A surface of exposed carboxylates and bare backbone is hard to grip, because water already satisfies its polar groups and a binder must replace whatever it displaces. This is the problem posed by a patch of acidic residues, loops and strands on the RCK C-terminal domain of TrkA, a Trk system potassium uptake protein from Halomonas elongata. The binder is a nanobody, numbered sequentially along its chain rather than by an antibody scheme.

Target sequence: VNVHSLRRGAAEAIEAIAHGDTQSSKVVGRAIGDIDLPSGTTIGAVVRGKEVLIAHDDVVVESGDHVILFVIDKRRIRDVERLFQV

Starting nanobody: QVQLQESGGGLVQAGGSLRLSCAASGSISSFNKVGWYRQAPGKLRELVAAIYRRGNTDYADSVKGRFTISRDNAKNTVYLQMNSLKAEDTAVYYCNAKRKSGFLTVDYWGQGTQVTVSS

Predicted complex (target, then binder):
Amino acid sequence: VNVHSLRRGAAEAIEAIAHGDTQSSKVVGRAIGDIDLPSGTTIGAVVRGKEVLIAHDDVVVESGDHVILFVIDKRRIRDVERLFQV
Amino acid sequence: QVQLQESGGGLVQAGGSLRLSCAASGSISSFNKVGWYRQAPGKLRELVAAIYRRGNTDYADSVKGRFTISRDNAKNTVYLQMNSLKAEDTAVYYCNAKRKSGFLTVDYWGQGTQVTVSS
């Protein structure tokens, strides 16, 4: 994942790429509201090709999507990495 | 503030059944996920089953076909029906719920209920 610090480390922006399919992935094929997000995180946007989708709970993540997350605790970055592992 | 209260644990013989209940002090329709975790002595807490707002469910491989998660929104309660219980199912079972508070995901945990499966 790519990590960008915000407000001098008070929060982190994370770019994670969704890989796999509905059987191998914890995120592919799920609406954002049905993804088991770590505590202290949120999904802000989904980048699909050239389009940016503002994250609503009904948006379904597809393989190849770049998911933009915000975390307020740097320790949750590991949990985000695990969420996106196949 | 959300409070979760588990009930229905106890001692049961192998092959038997139990139903766990998790009652929430607020509306369970506000949660993105409600589920059950378990922790046996000396082991890490593991997900057992979860039900999501849109009705999707997840189960640990070790319990598929034996356990069923369900919810009753009117009673603000989530159930775990546990059938064909085995000794390895012995653990403290915790109710967990997740929802957004503002933008961020927040976890709530119950205090746990003991399930003991004897031979």
């Amino acid at each position: 994942v790519n990590v960008h610090s915000l407000r001098r480390g008070a929060a982190e922006a994370i770019e994670a790429i969704a890989h796999g399919d509905t059987q191998s992935s914890k995120v592919v094929g799920r609406a954002i509201g049905d993804i088991d997000l770590p505590s202290g995180t949120t999904i802000g946007a989904v980048v699909r090709g050239k389009e940016v989708l503002i994250a609503h709970d009904d948006v379904v993540v597809e393989s190849g999507d770049h998911v933009i997350l915000f975390v307020i605790d740097k320790r949750r970055i590991r949990d985000v990495e695990r969420l996106f592992q196949v | 503030q959300v409070q979760l209260q588990e009930s229905g644990g106890g001692l049961v013989q192998a092959g038997g059944s139990l139903r766990l209940s998790c009652a929430a002090s607020g509306s369970i329709s506000s949660f993105n996920k409600v589920g059950w975790y378990r922790q046996a002595p000396g082991k890490l807490r593991e997900l057992v089953a979860a039900i999501y707002r849109r009705g999707n469910t997840d189960y640990a491989d070790s319990v598929k076909g034996r356990f069923t998660i369900s919810r009753d929104n009117a009673k603000n309660t989530v159930y775990l029906q546990m059938n064909s219980l085995k000794a390895e199912d012995t653990a403290v079972y915790y109710c967990n719920a997740k929802r957004k508070s503002g933008f961020l995901t927040v976890d709530y945990w119950g205090q746990g209920t003991q399930v003991t499966v004897s031979s």

All structures and outcomes here are computational predictions, with no experimental measurements behind them.

At the start, the nanobody's CDR2 loop faces target R30, D34, D57 and D58, while its K33 and K98 pair with target D36. CDR3 residues 103 to 105 lie along the target's L37 to T42 stretch. Substitutions are always in the nanobody.

## Round 1: N56->D

N56->D in CDR2 scores below the starting design. The asparagine hydrogen-bonds to target D34, whereas the variant has no reliable docked pose. Swapping a hydrogen-bond donor for a negative charge beside another carboxylate probably causes repulsion.

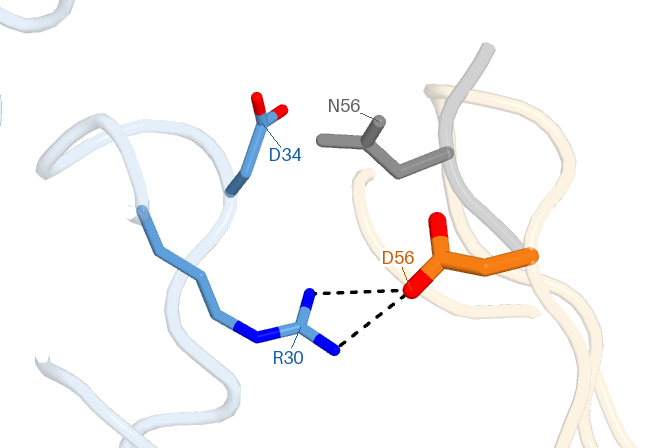
N56->D near target R30 and D34, with the old side chain gray, the new one orange and target residues blue. Dashes in these pictures mark polar contacts in a single prediction; the text counts only contacts that most of the models share.

## Round 2: K33->H, K98->M, D107->Y

With K33->H in CDR1 and K98->M and D107->Y in CDR3, predicted affinity falls. Both lysines form salt bridges to target D36, while D107 only grazes target S39. The variant cannot be placed confidently. Lost charge pairing is a plausible cause, but the substitutions are not tested separately.

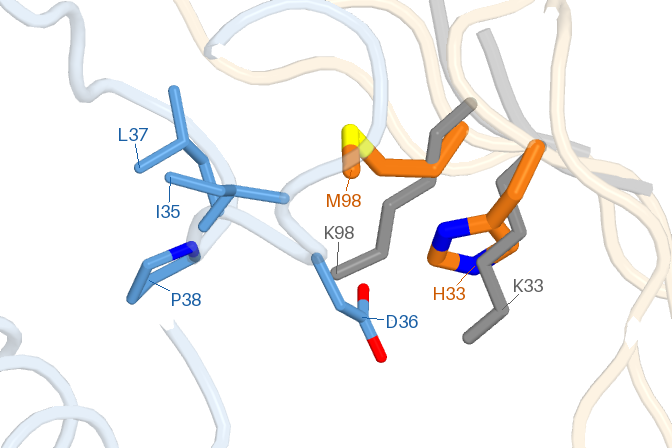
K98->M and K33->H laid onto the earlier pose, near target D36 and L37.

## Round 3: T105->N

T105->N in CDR3 scores about level with the start and is not kept. Asparagine gives up threonine's contacts with target P38 and S39 but preserves the packing on target L37 and the main-chain bonds to G40 and T41, which may matter more in this pose.

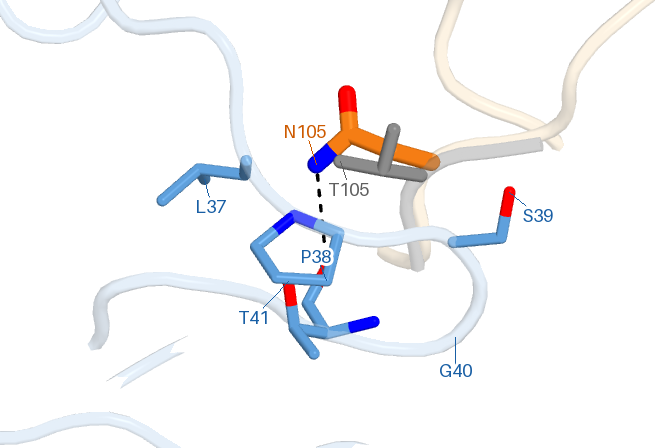
T105->N beside target L37 to T41.

## Round 4: Y52->W, D58->L, L104->G

Combining Y52->W and D58->L in CDR2 with L104->G in CDR3 lowers predicted affinity. The original residues respectively rest on target D34 and D36, pair with target R30, and cover target G40 to T42 and I72. With all of these altered and no dependable pose, the cause stays open.

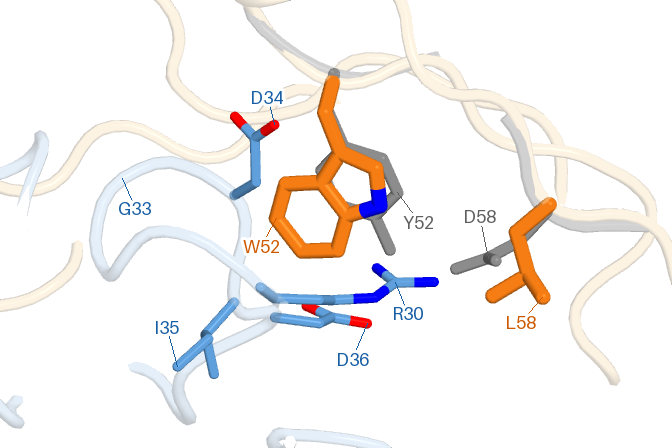
Y52->W and D58->L laid onto the earlier pose, near target R30, D34 and D36.

## Round 5: R54->N

R54->N in CDR2 scores below the start. Arginine lies across target A31 and D34 and forms a salt bridge with target D58. The variant's placement is uncertain, perhaps because asparagine is too short to cover that surface.

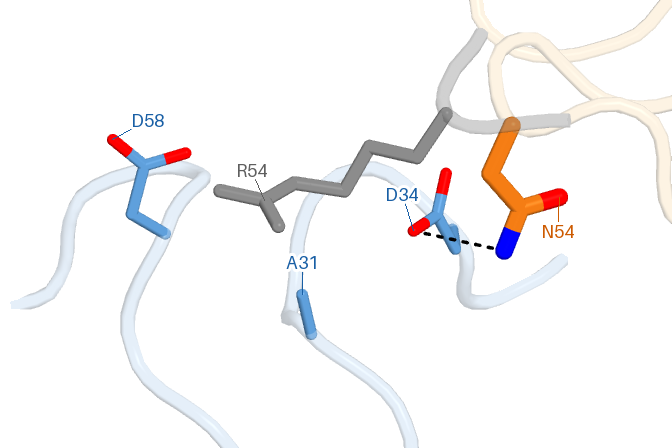
R54->N near target A31, D34 and D58.

## Round 6: D58->T

Predicted affinity falls with D58->T. Neutral threonine cannot reproduce the salt bridge from nanobody D58 to target R30, and no convincing complex emerges. This suggests that the charge pair helps locate CDR2.

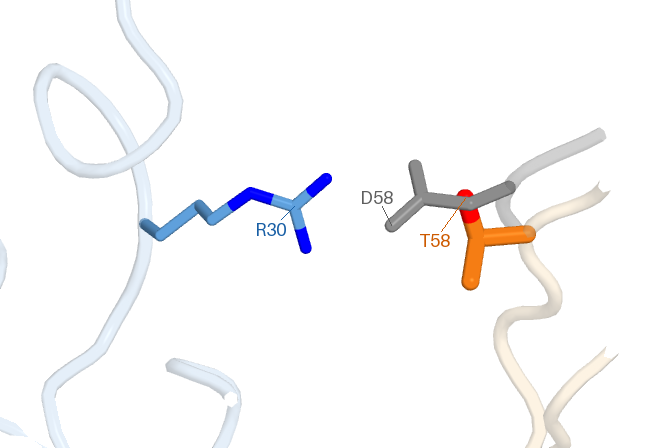
D58->T opposite target R30.

## Round 7: K33->F, F103->L, L104->F

Together, K33->F, F103->L and L104->F score below the start. They remove a charge partner of target D36 and reshape the CDR3 residues resting on target T42 and I72. The model finds no trustworthy pose, and no single substitution can be blamed.

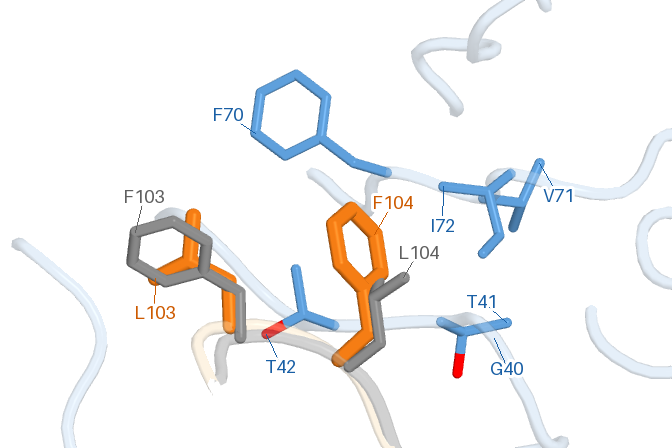
L104->F and F103->L near target T42, F70 and I72.

## Round 8: L104->V

L104->V raises predicted affinity sharply and gives the best design so far. Leucine sits against target G40 to T42 and I72, yet valine makes no lasting target contact. Instead the pose shifts: the backbones of nanobody R53 and G55 now bond to target D34, and N56 settles against target R30. Nanobody N32 loses its bond to target G33, and R53 its salt bridge to target D57. The gain seems to come from reseating the nanobody.

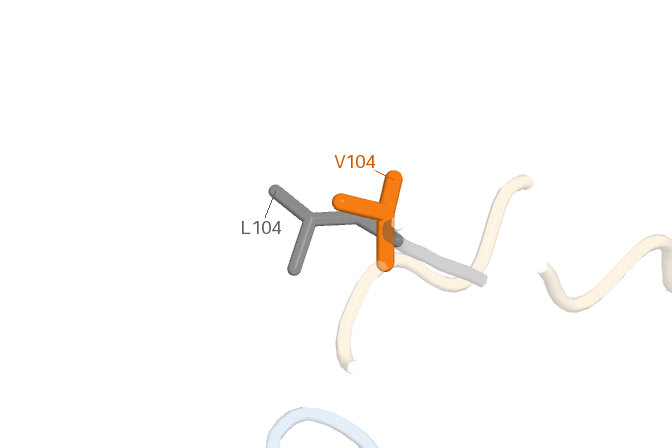
L104->V with the old binder laid onto the new pose and no target residue close enough to draw.

## Round 9: T105->V

On the V104 background, T105->V scores far below the best design so far. Threonine here touches only target S39, while valine also reaches target L37 and makes main-chain bonds to G40 and T41. The pose moves again, regaining several starting contacts while nanobody G55 loses target D34 and N56 leaves target R30. That reversal may explain the drop better than valine's own chemistry does.

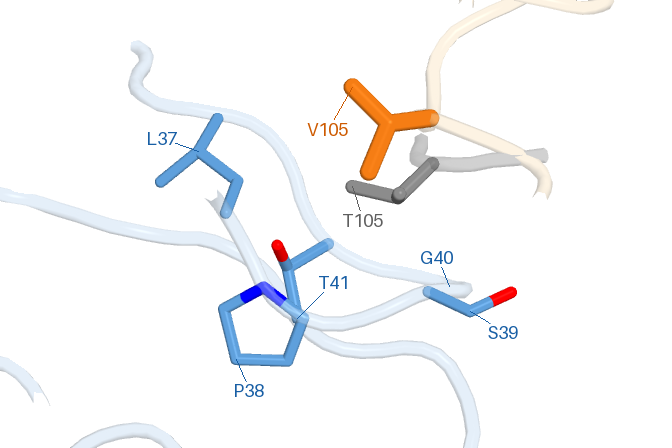
T105->V near target L37 to T41, with the old binder laid onto the new pose.

## Round 10: R54->Y

Predicted affinity rises with R54->Y, which is carried forward alongside V104. Tyrosine sacrifices the salt bridge to target D58 but keeps the backbone bond to target D34, and it spreads over target A31, G33, D34, D57 and D58. Nanobody N32 and R53 also recover their links to target G33 and D57. Given asparagine's earlier result, broad coverage appears more useful here than positive charge.

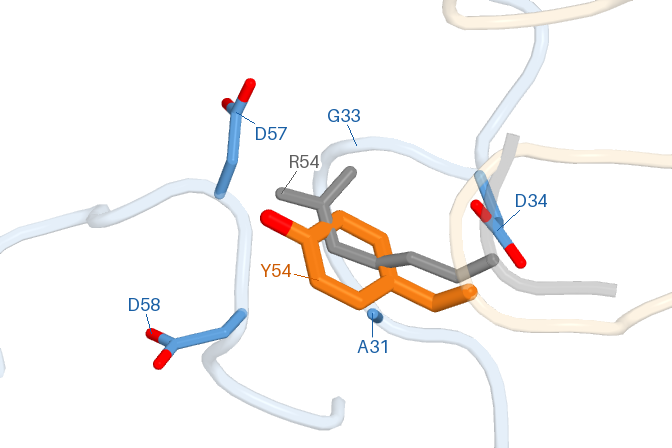
R54->Y against target A31, G33, D34, D57 and D58.

## Round 11: T105->V

Repeated with Y54 present, T105->V leaves predicted affinity essentially unchanged and is not adopted. Threonine now only brushes target S39, and valine packs against it without shifting the pose. The effect of this substitution evidently depends on the rest of the interface.

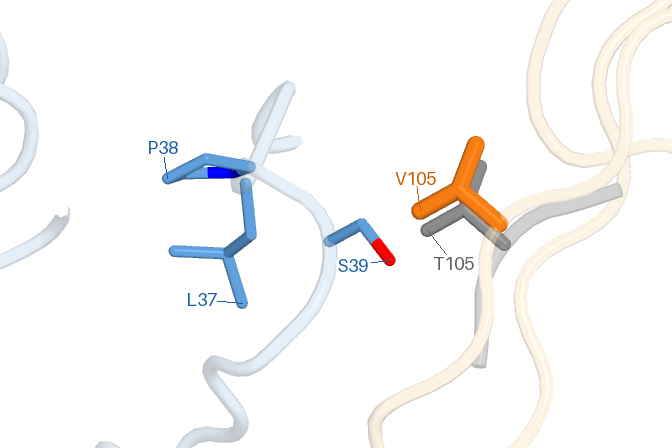
T105->V near target L37, P38 and S39.

## Round 12: N56->Y

N56->Y scores below the best design so far. Tyrosine retains asparagine's contacts with target R30 and D34 and adds a hydrogen bond to R30, but the salt bridge from nanobody D58 to that arginine disappears. The bulky ring may displace a more valuable partner.

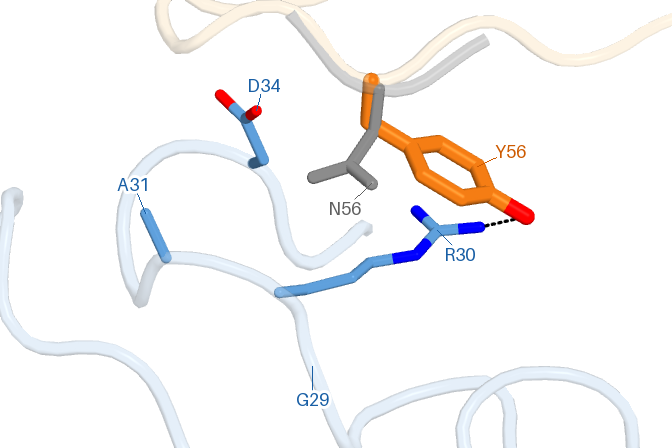
N56->Y beside target R30 and D34.

## Round 13: N56->H, D58->Y, K98->N

Predicted affinity falls steeply with N56->H, D58->Y and K98->N. Histidine adds a hydrogen bond to target R30, but Y58 and N98 make no stable contact, ending their predecessors' salt bridges to target R30 and D36. Nanobody K33 and R53 lose their charge pairs too. The combined electrostatic loss is a likely explanation.

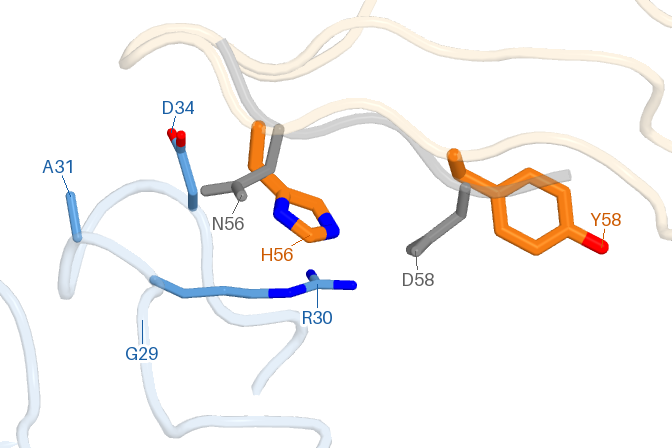
N56->H and D58->Y near target R30 and D34.

## Round 14: F103->R

F103->R scores far below the best design so far. In the current pose, phenylalanine covers target G40, T41, T42, F70 and I72, with a main-chain bond to G40. Arginine merely skims I72. A flexible, charged side chain seems poorly suited to this uncharged, partly hydrophobic patch.

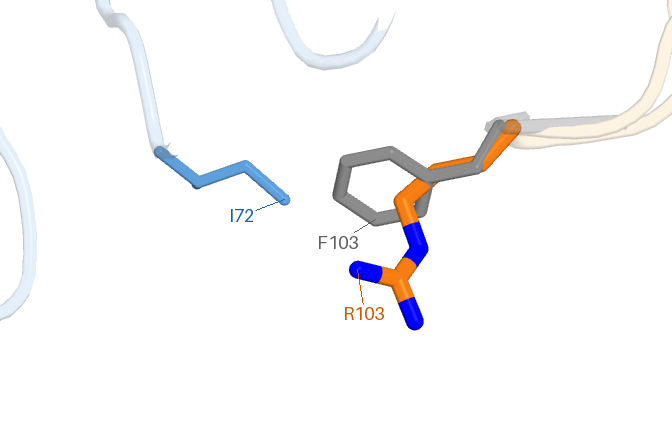
F103->R near target I72, with the old binder laid onto the new pose.

## Round 15: G102->T

G102->T in CDR3 brings a large fall in predicted affinity. Glycine lightly touches target T41 and T42, whereas threonine packs on target G40 and bonds to its backbone. Elsewhere, nanobody N32, R53 and K98 lose polar contacts, and nanobody D58 approaches the like-charged target D36. Glycine may permit a loop shape that a branched residue disfavors.

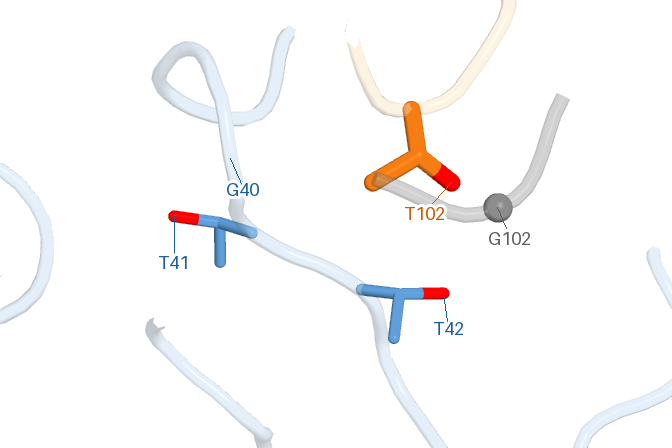
G102->T beside target G40, T41 and T42.

## Round 16: Y52->D, Y54->G, F103->M

The combination Y52->D, Y54->G and F103->M scores far below the best design so far. It strips the aromatic rings from around target D34 and from the target's F70 and I72 patch, and puts an acid near D34. No credible pose remains, and each substitution could contribute.

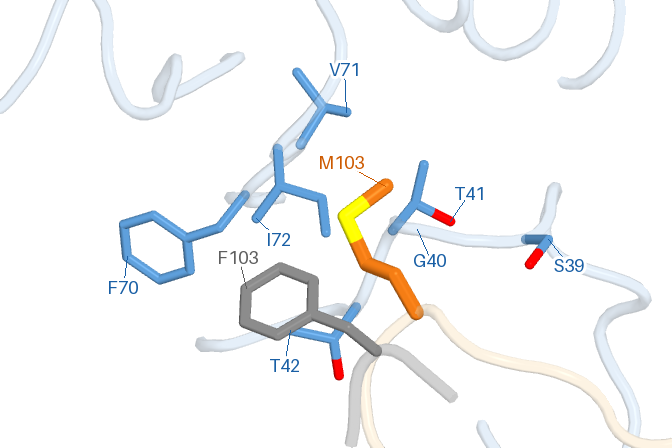
F103->M laid onto the earlier pose, near target T42, F70 and I72.

## Round 17: F103->Y

Predicted affinity falls sharply with F103->Y. Of phenylalanine's contacts, tyrosine keeps only the packing on target T42. The added hydroxyl may be hard to accommodate near target F70 and I72, so an aromatic ring alone does not appear sufficient.

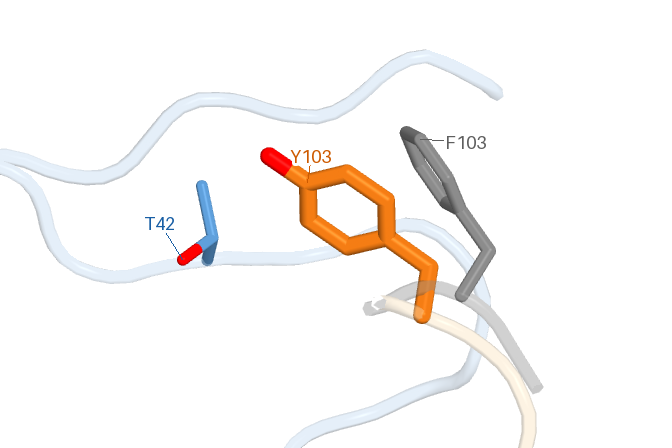
F103->Y near target T42, with the old binder laid onto the new pose.

## Round 18: Y52->W, N56->S, T57->M

Y52->W, N56->S and T57->M, all in CDR2, score above the best design so far and are kept. Tryptophan extends tyrosine's packing from target D34 to I35 and D36. Serine preserves asparagine's contacts and adds a hydrogen bond to target D34, while methionine, like threonine, only grazes target R30. The gain belongs to the set, and it comes although nanobody K33 and R53 lose their salt bridges to target D36 and D57.

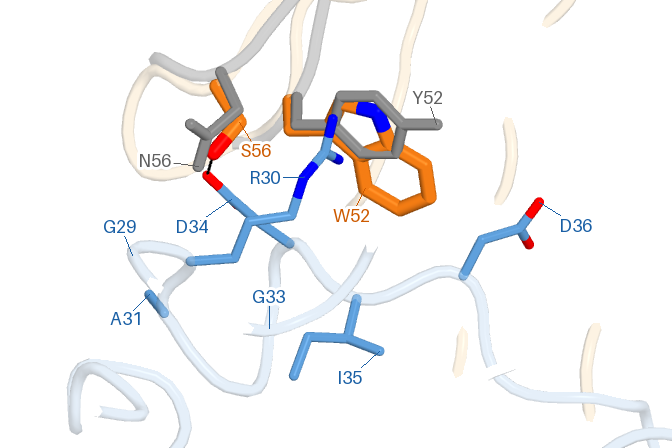
N56->S and Y52->W near target R30, D34, I35 and D36.

## Round 19: F103->H

With F103->H, predicted affinity falls. Histidine holds no steady contact with the patch that phenylalanine covers, and nanobody K100 loses its hold on target L37 and T41. A smaller, more polar ring probably anchors CDR3 less well.

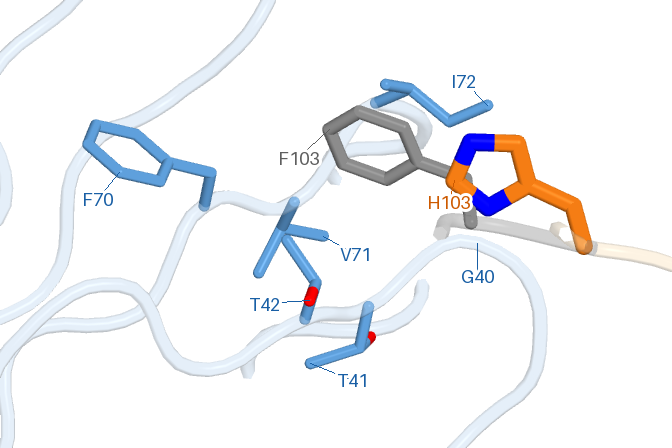
F103->H near target G40 to T42, F70 and I72.

## The resulting design

The best design overall is that of round 18, carrying Y52->W, R54->Y, N56->S, T57->M and L104->V. It scores far above the start, and its interface is predicted with confidence.

Final nanobody: QVQLQESGGGLVQAGGSLRLSCAASGSISSFNKVGWYRQAPGKLRELVAAIWRYGSMDYADSVKGRFTISRDNAKNTVYLQMNSLKAEDTAVYYCNAKRKSGFVTVDYWGQGTQVTVSS

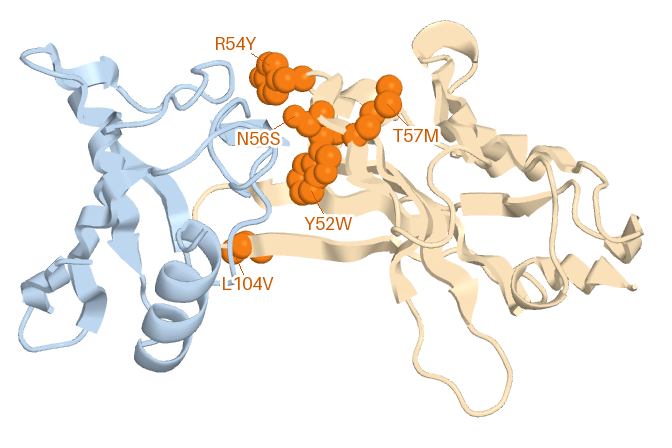
The final complex, with the target pale blue, the nanobody pale orange and side chains that differ from the start as orange spheres.

## What the predictions favor

The predictions favor a CDR2 that wraps target D34, with backbone hydrogen bonds from nanobody positions 53 to 56 and broad aromatic side chains at 52 and 54. Position 56 suits a small, neutral hydrogen-bond donor, and an acid at 58 pairs with target R30. Tryptophan at 52 and serine at 56 are supported only as part of a combination. In CDR1, N32 adds a bond to the backbone of target G33.

In CDR3, the preference is for phenylalanine at 103, lying on the target patch from G40 to T42, F70 and I72. Glycine at 102 and valine at 104 appear to allow that fit, while nanobody K100 holds target L37 and T41.

Avoid an acid or a bulky ring at 56, removal of the charge at 58, a short side chain at 54, a branched one at 102, and polar replacements at 103. Extra local contacts are also a poor guide, since several variants gain them while disturbing the wider interface, and their predicted affinity falls.